Side-chain requirements of a nanobody interface with a YCII-related protein

The target was a YCII-related domain-containing protein from Alphaproteobacteria, or possibly one domain of it, with the sequence: MPMFAFICRDGGDKSEARRTHLIEHLRYVESIVDHMVVGGPCPPTAPFDLRQFEASLMVYKAETMSQARELLENDPYYKNKIWDSVETLLFNPVAGTYIGGTTWDIVDGQMIRKANAQTAE

The starting binder was a 121-residue nanobody, numbered here sequentially along the chain, with the sequence: EVQLVESGGGLVQPGGSLRLSCAASGSISNIYAMAWYRQAPGKGRELVAGIFVGGSTGYADSVKGRFTISRDNAKNTLYLQMNSLRPEDTAVYYCAFDVLDFSRDELLEYWGQGTLVTVSS

Predicted complex (target, then binder):
Amino acid sequence: MPMFAFICRDGGDKSEARRTHLIEHLRYVESIVDHMVVGGPCPPTAPFDLRQFEASLMVYKAETMSQARELLENDPYYKNKIWDSVETLLFNPVAGTYIGGTTWDIVDGQMIRKANAQTAE
Amino acid sequence: EVQLVESGGGLVQPGGSLRLSCAASGSISNIYAMAWYRQAPGKGRELVAGIFVGGSTGYADSVKGRFTISRDNAKNTLYLQMNSLRPEDTAVYYCAFDVLDFSRDELLEYWGQGTLVTVSS
Repeated sequence: MPMFAFICRDGGDKSEARRTHLIEHLRYVESIVDHMVVGGPCPPTAPFDLRQFEASLMVYKAETMSQARELLENDPYYKNKIWDSVETLLFNPVAGTYIGGTTWDIVDGQMIRKANAQTAE
Repeated sequence: EVQLVESGGGLVQPGGSLRLSCAASGSISNIYAMAWYRQAPGKGRELVAGIFVGGSTGYADSVKGRFTISRDNAKNTLYLQMNSLRPEDTAVYYCAFDVLDFSRDELLEYWGQGTLVTVSS
């Protein structure tokens, strides 16, 4: 199933709005979590903060971009204008601890697909 | 009612170490974030280190590499290991928990009373 990454930027200080709508947002995410690859807030790095965020990264699996966009747009954070802008990417995850390591092995200098990777046609 | 109690502060020489603890009186579930803040005389309160739900951590630049935040979920206890202490680390250290209350749809904020750390030769 295709995966779509959304970089959803606050475009300013939305800390109060994020706190106000946090529980509503978490309930929504829970209701659609089977469609979510990974998601979460992106805190600032200079200076670091726990309550002010620059963005959210939201990665969904869906049959189409339009379906993935609908998942995003039903989020209370989208509906309440917390995210000022949204960058959209078709995403092909090939490596990472969240997907169990790599989708390949190197055997005798040859790259081969792992067995679990072939079941995701 | 939940109360947070800090301990482990004291007087220490430069280059020394302390371990701060923060214990919750009572049972806390649904912790969204836990943090240590500090306030030096005549200055504002600043974030030192934090843990988000899911376990990721962040640190103020001034303490990176010297301080380590950790938690013990079984005891509802937050720790701050402070190494290579400097006079400018002298402050009252506070713990804070952000807790989700799904019955009231509220994000609740709990603070301890503080523990004094003095770094002086």

The site on the target had two parts. A helical face presented Leu22, Ile23 and Leu26, flanked by the positive charges of Arg19 and Arg27. Next to it, a loop region carried Pro43, Phe48, Asp49, Leu50, Arg51 and Phe53. All structures described here were computed, and every effect on binding was estimated from those models rather than measured.

In the starting design, the binder's CDR3 covered the helix. Leu100 lay against target Leu22, Ile23 and Leu26, and Leu107 against Arg19 and Leu22. Phe102 and Asp105 both rested on Ile23 and engaged Arg27, the former through a backbone hydrogen bond and the latter through a salt bridge. Asp98 and Glu109 each formed salt bridges with target Arg19 and Arg51. Outside CDR3, the binder's Tyr32 in CDR1 met Leu22, while framework Leu47 and Phe52 in CDR2 held the target loop. Each variant was made from the best design at that point, termed the current lead, and compared with it.

The first variant combined Gly58 to Glu in CDR2 with Leu100 to Val in CDR3, and was predicted to be strongly deleterious. No reliable binding arrangement emerged. Gly58 had only grazed target Phe48, so glutamate would have brought bulk and charge near an aromatic ring. Valine, one carbon shorter than leucine, might not have reached across the hydrophobic helical face. Either could have contributed, and the starting design remained the current lead.

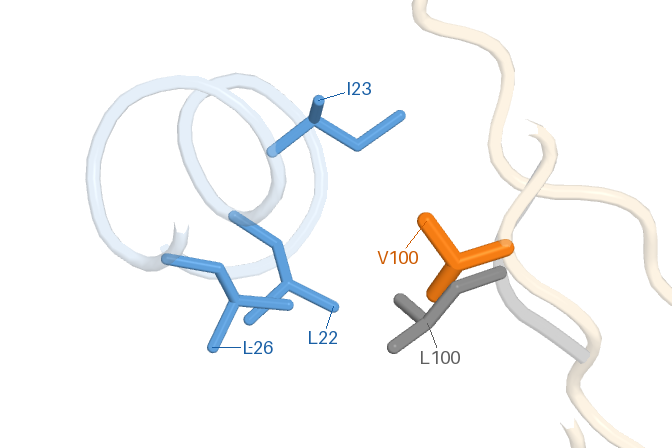
Leu100 to Val beside target Leu22, Ile23 and Leu26, with the old side chain in gray, the new one in orange and target residues in blue. Throughout, dashed lines are the polar contacts of just the one model drawn; only those that persist from model to model count as bonds in the text.

Gly50 to Ser in CDR2, together with Asp105 to Tyr in CDR3, had a negative predicted effect. Serine, like glycine, made only marginal contact with target Leu50. Tyr105 lay against Ile23 and Glu24 but could not replace the salt bridge to Arg27. The binder's Tyr37 gained a hydrogen bond to Arg51, while Phe102 lost its bond to Arg27, Phe52 came away from Leu50, and Glu109 no longer lay against Arg51. Both parts of the site were thus disturbed, although the responsible mutation could not be identified.

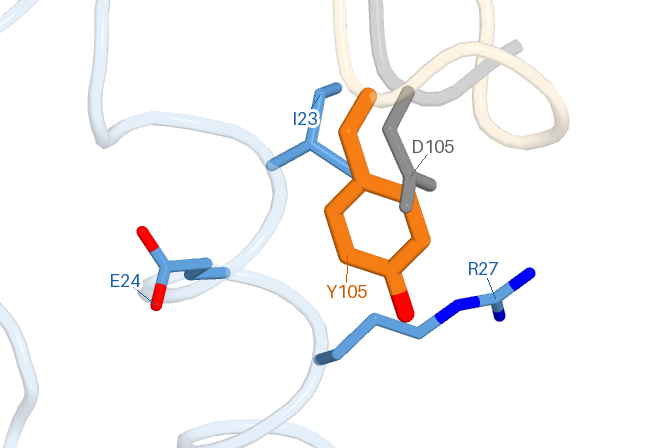
Asp105 to Tyr, with target Ile23, Glu24 and Arg27.

Gly50 to Tyr, made alone, was predicted to be neutral. Where glycine had hardly reached the target, the ring settled against Phe48 and Leu50, and the binder's Ala60 also met Phe48. However, Asp98 lost its salt bridge to Arg19. The added hydrophobic contact may have been offset by this loss, and the mutation was not retained.

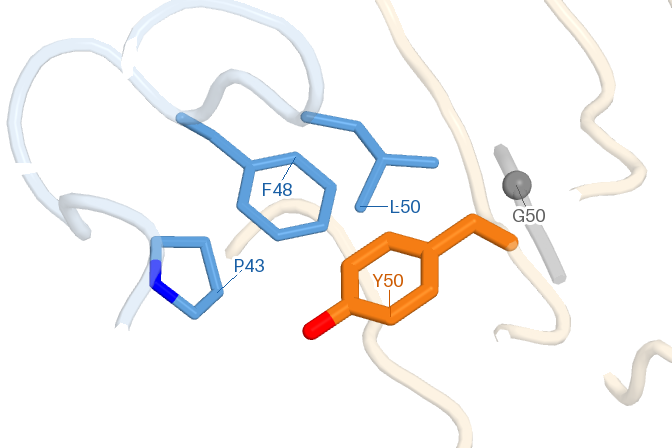
Gly50 to Tyr, with target Pro43, Phe48 and Leu50.

The predicted effect of Asp101 to Asn in CDR3 was negligible. The aspartate had only brushed target Ile23, and the asparagine made no consistent contact. Since these side chains have similar shapes and differ in charge, the result suggested that the negative charge here contributed little.

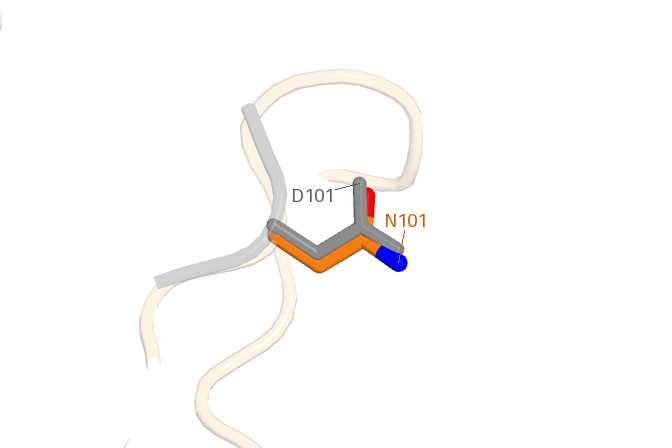
Asp101 to Asn, with no target residue near enough to be drawn.

Met34 to Leu in CDR1 was also predicted to be neutral. Both residues lay at the very limit of contact with target Leu50. Exchanging one medium-sized hydrophobic side chain for another apparently left the interface much as it was, and the current lead was unchanged.

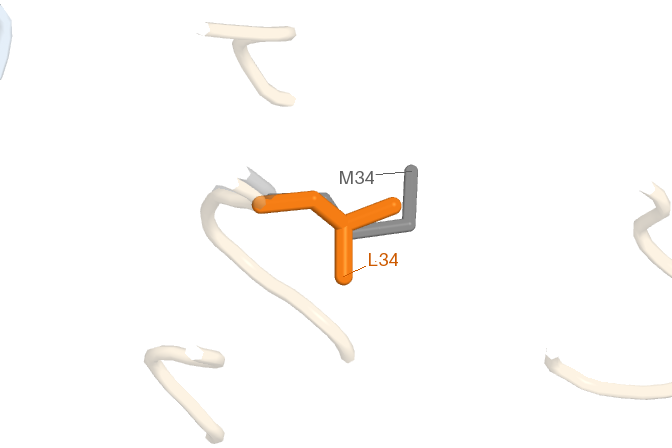
Met34 to Leu, with no target residue within drawing range.

Leu107 to Arg in CDR3 was predicted to be deleterious. Leucine had covered target Leu22 and lain along Arg19. The arginine kept the Arg19 contact but left Leu22, and placed a positive charge close to both Arg19 and Arg51. The salt bridge from Asp98 to Arg19 disappeared, as did the close contacts of Leu100 with Leu22 and of Glu109 with Arg51. Charge repulsion and the loss of hydrophobic cover probably acted together.

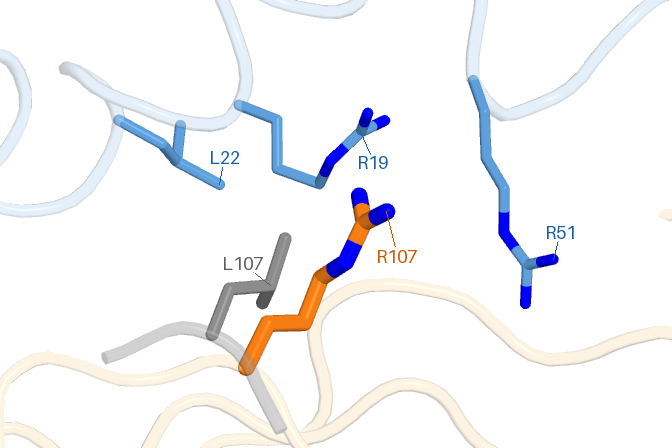
Leu107 to Arg, with target Arg19, Leu22 and Arg51.

For Gly58 to Glu paired with Asp101 to Thr, the predicted effect was strongly negative. The nanobody could not be placed on the target with confidence. Both variants containing Glu58 had now behaved this way, and position 101 had tolerated asparagine, which cast suspicion on a glutamate next to target Phe48. This remained an inference, because neither Glu58 nor Thr101 was examined alone.

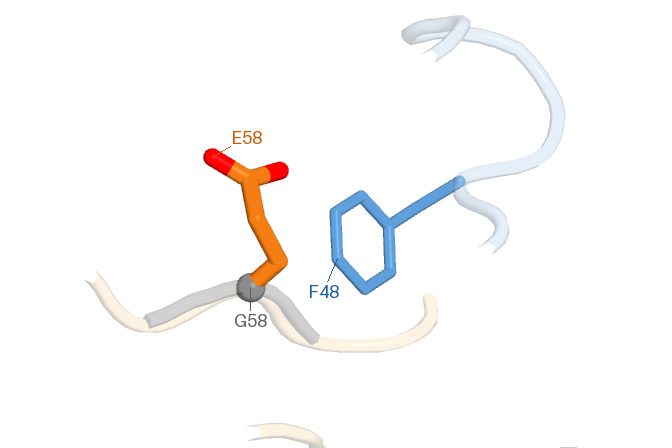
Gly58 to Glu near target Phe48, with the variant superimposed on the earlier design's pose.

Asp105 to Gly left predicted binding essentially unchanged and was not carried forward. Removing the side chain eliminated the salt bridge to target Arg27 and most of the contact with Ile23. The bridge was therefore apparently dispensable, perhaps because ion pairs exposed to water often yield little net energy. Its loss alone was consequently an unlikely explanation for the earlier result with Ser50 and Tyr105.

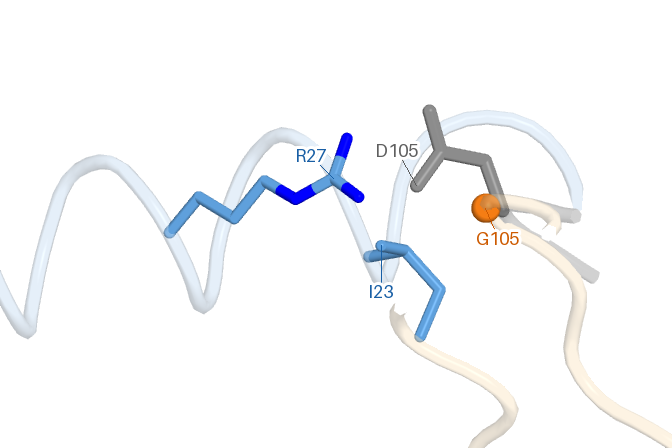
Asp105 to Gly, with target Ile23 and Arg27.

Replacing Phe52 with Ile in CDR2 had a negative predicted effect. The phenylalanine had nestled among target Pro43, Phe48, Leu50 and Phe53, whereas isoleucine kept only Leu50. The binder's Leu47 also lost Phe48, and Glu109 no longer lay against Arg51. Hydrophobicity alone was evidently insufficient. Isoleucine branches at the beta carbon, and its bulk may have sat too near the backbone to fill this patch.

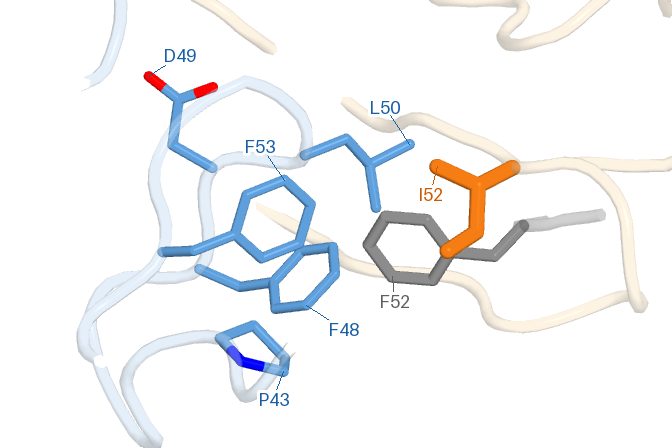
Phe52 to Ile, with target Pro43, Phe48, Asp49, Leu50 and Phe53.

Phe52 to Leu, combined with Glu106 to Lys in CDR3, was predicted to be beneficial. Leucine gave up the contact with target Phe48 but retained Pro43, Leu50 and Phe53, and the binder's Phe102 gained a contact with Leu26. Position 106 only skimmed Ile23 with either charge. Leucine branches one carbon farther out than isoleucine, as phenylalanine does, which may explain its better reach. The gain could not be assigned to either mutation, and both were carried forward in the new current lead.

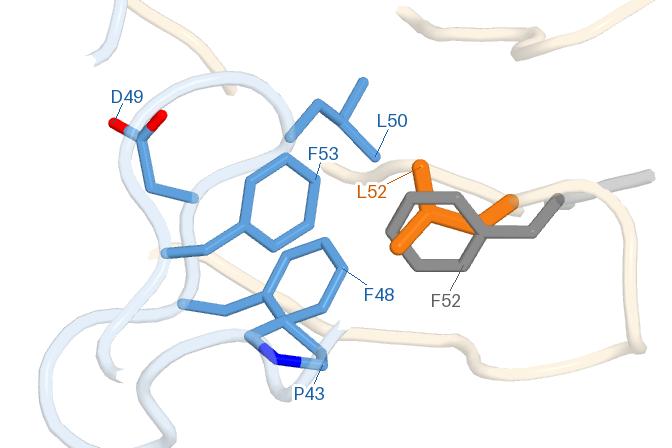
Phe52 to Leu, with target Pro43, Phe48, Asp49, Leu50 and Phe53.

On this background, Gly50 to Trp was predicted to be strongly deleterious. Glycine had lightly touched target Phe48 and Leu50, but the tryptophan lay against Pro47 instead. The binder's Ala35 now met Leu50, and Tyr37 formed hydrogen bonds to the Leu50 backbone and to Arg51. Meanwhile, Leu52 lost Leu50 and Phe53, and Asp98 lost its bridge to Arg19. Although tyrosine had been accommodated in the starting design, the larger indole appeared to shift the target loop away from Leu52, at a cost the new contacts did not repay.

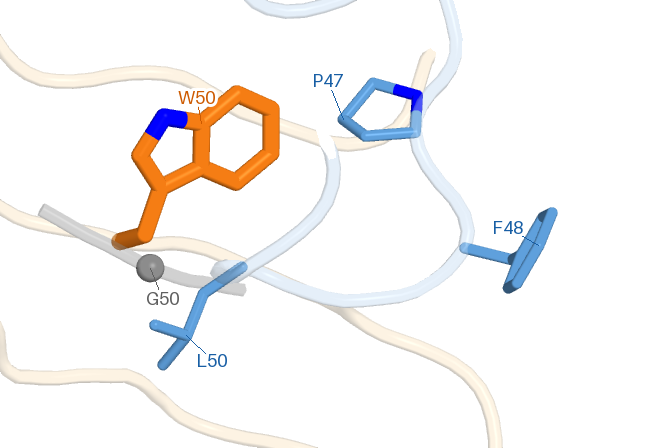
Gly50 to Trp, with target Pro47, Phe48 and Leu50.

A large negative effect was predicted for Phe102 to Asp in CDR3. The model no longer gave a dependable complex. In the current lead, Phe102 lay across target Ile23, Leu26 and Arg27 and made a backbone hydrogen bond with Arg27. An aspartate could in principle have paired with that arginine, but it would have removed the ring and put a charge against a hydrophobic surface, which probably mattered more.

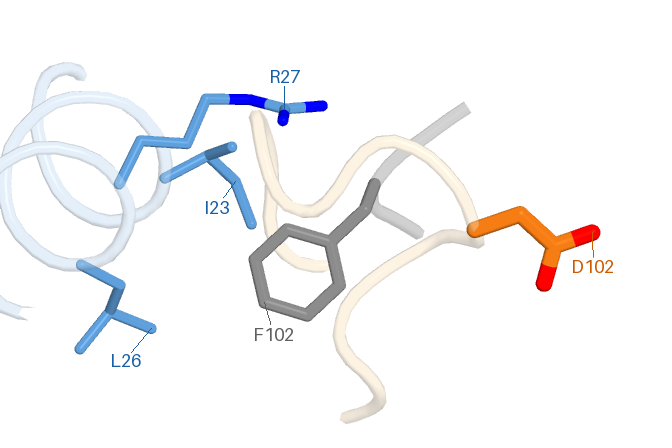
Phe102 to Asp near target Ile23, Leu26 and Arg27, with the variant overlaid on the earlier design's pose.

Leu52 to Thr was likewise predicted to be strongly deleterious. The position of the nanobody became uncertain, so no new contacts could be assigned. Threonine is beta-branched like isoleucine, but smaller and polar, and was presumably unable to replace leucine against target Pro43, Leu50 and Phe53. This agreed with a need for both reach and hydrophobicity at position 52.

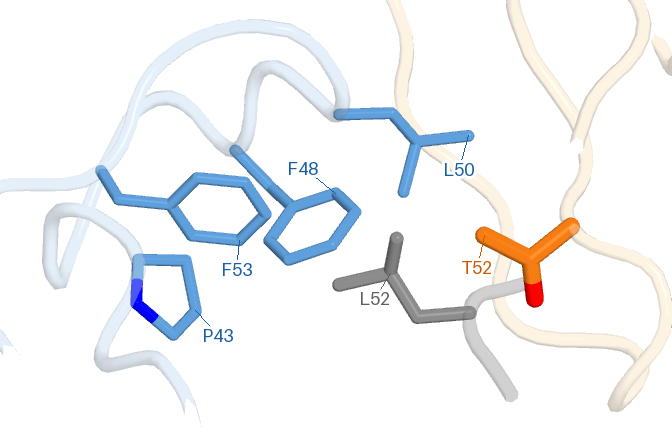
Leu52 to Thr, with target Pro43, Phe48, Leu50 and Phe53.

The predicted effect of Met34 to Phe was negative. Like methionine, the ring scarcely reached target Leu50, yet contacts were lost elsewhere: binder Leu47 with Leu50, Leu52 with Pro43, and Phe102 with Leu26. The direct contacts of position 34 did not explain this. Because leucine had been tolerated, the larger, rigid ring may have altered the nanobody's own packing beneath its loops.

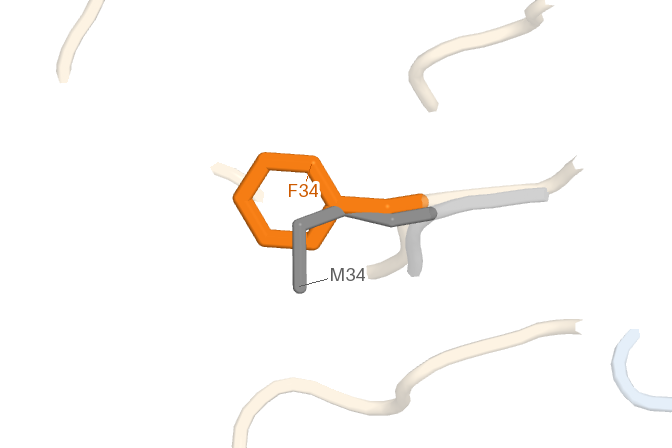
Met34 to Phe, with no target residue close enough to be shown.

Ser56 to Thr in CDR2 was predicted to be beneficial, and this variant became the current lead. Serine had made no persistent contact with the target, whereas threonine just reached Pro43 and Phe48. The added methyl group may have extended the hydrophobic rim of the interface while preserving the hydroxyl, although such light contacts offered only a partial explanation.

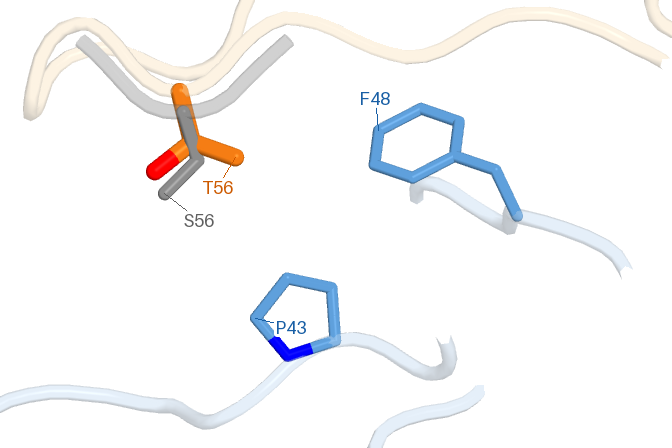
Ser56 to Thr, with target Pro43 and Phe48.

Gly50 to Arg had a strongly negative predicted effect and was not retained. No credible docked arrangement was obtained. The glycine had bordered target Phe48 and Leu50, so arginine would have introduced a long, charged side chain into hydrophobic surroundings. Given the neutral result with tyrosine, size alone seemed an insufficient explanation, and the cost of burying a charge may have contributed.

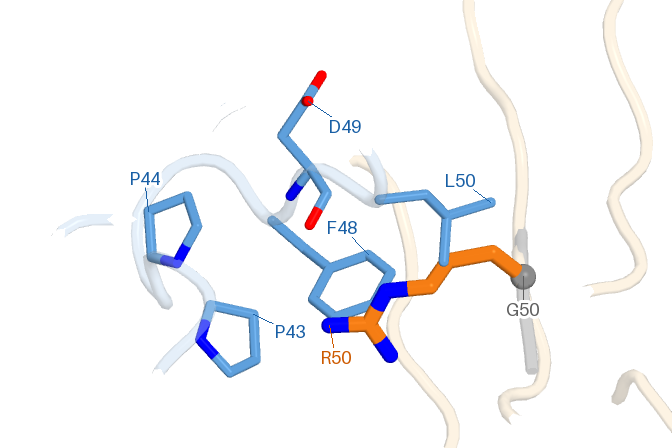
Gly50 to Arg near target Pro43, Pro44, Phe48, Asp49 and Leu50, with the variant placed on the earlier design's pose.

The best design overall carried Phe52 to Leu, Ser56 to Thr and Glu106 to Lys. It was predicted to be a large improvement on the start, although confidence in its modelled interface was only moderate. Its sequence was: EVQLVESGGGLVQPGGSLRLSCAASGSISNIYAMAWYRQAPGKGRELVAGILVGGTTGYADSVKGRFTISRDNAKNTLYLQMNSLRPEDTAVYYCAFDVLDFSRDKLLEYWGQGTLVTVSS

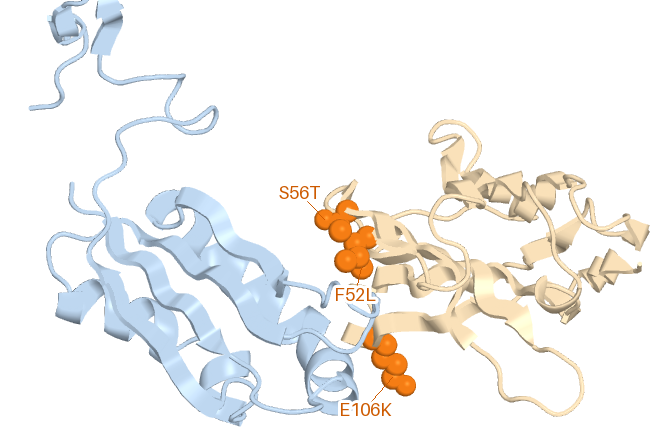
The final complex, with the target in pale blue, the binder in pale orange and the side chains that differ from the start as orange spheres.

Taken together, the predictions favored a binder that covered both hydrophobic patches on this target. Against the loop residues Pro43, Leu50 and Phe53, they favored leucine or phenylalanine at binder position 52 over isoleucine or threonine, with Leu47 alongside and threonine at position 56. Against the helix, they favored keeping Phe102 and Leu107 hydrophobic, on either side of Leu100, whose individual importance was not isolated. Acidic Asp98 and Glu109 complemented target Arg19 and Arg51 in the best design, though neither was mutated, while the charges at positions 101 and 105 appeared dispensable. The predictions disfavored a positive charge at position 107, aspartate at 102, phenylalanine at 34, tryptophan or arginine in place of Gly50 and, less certainly, glutamate at 58.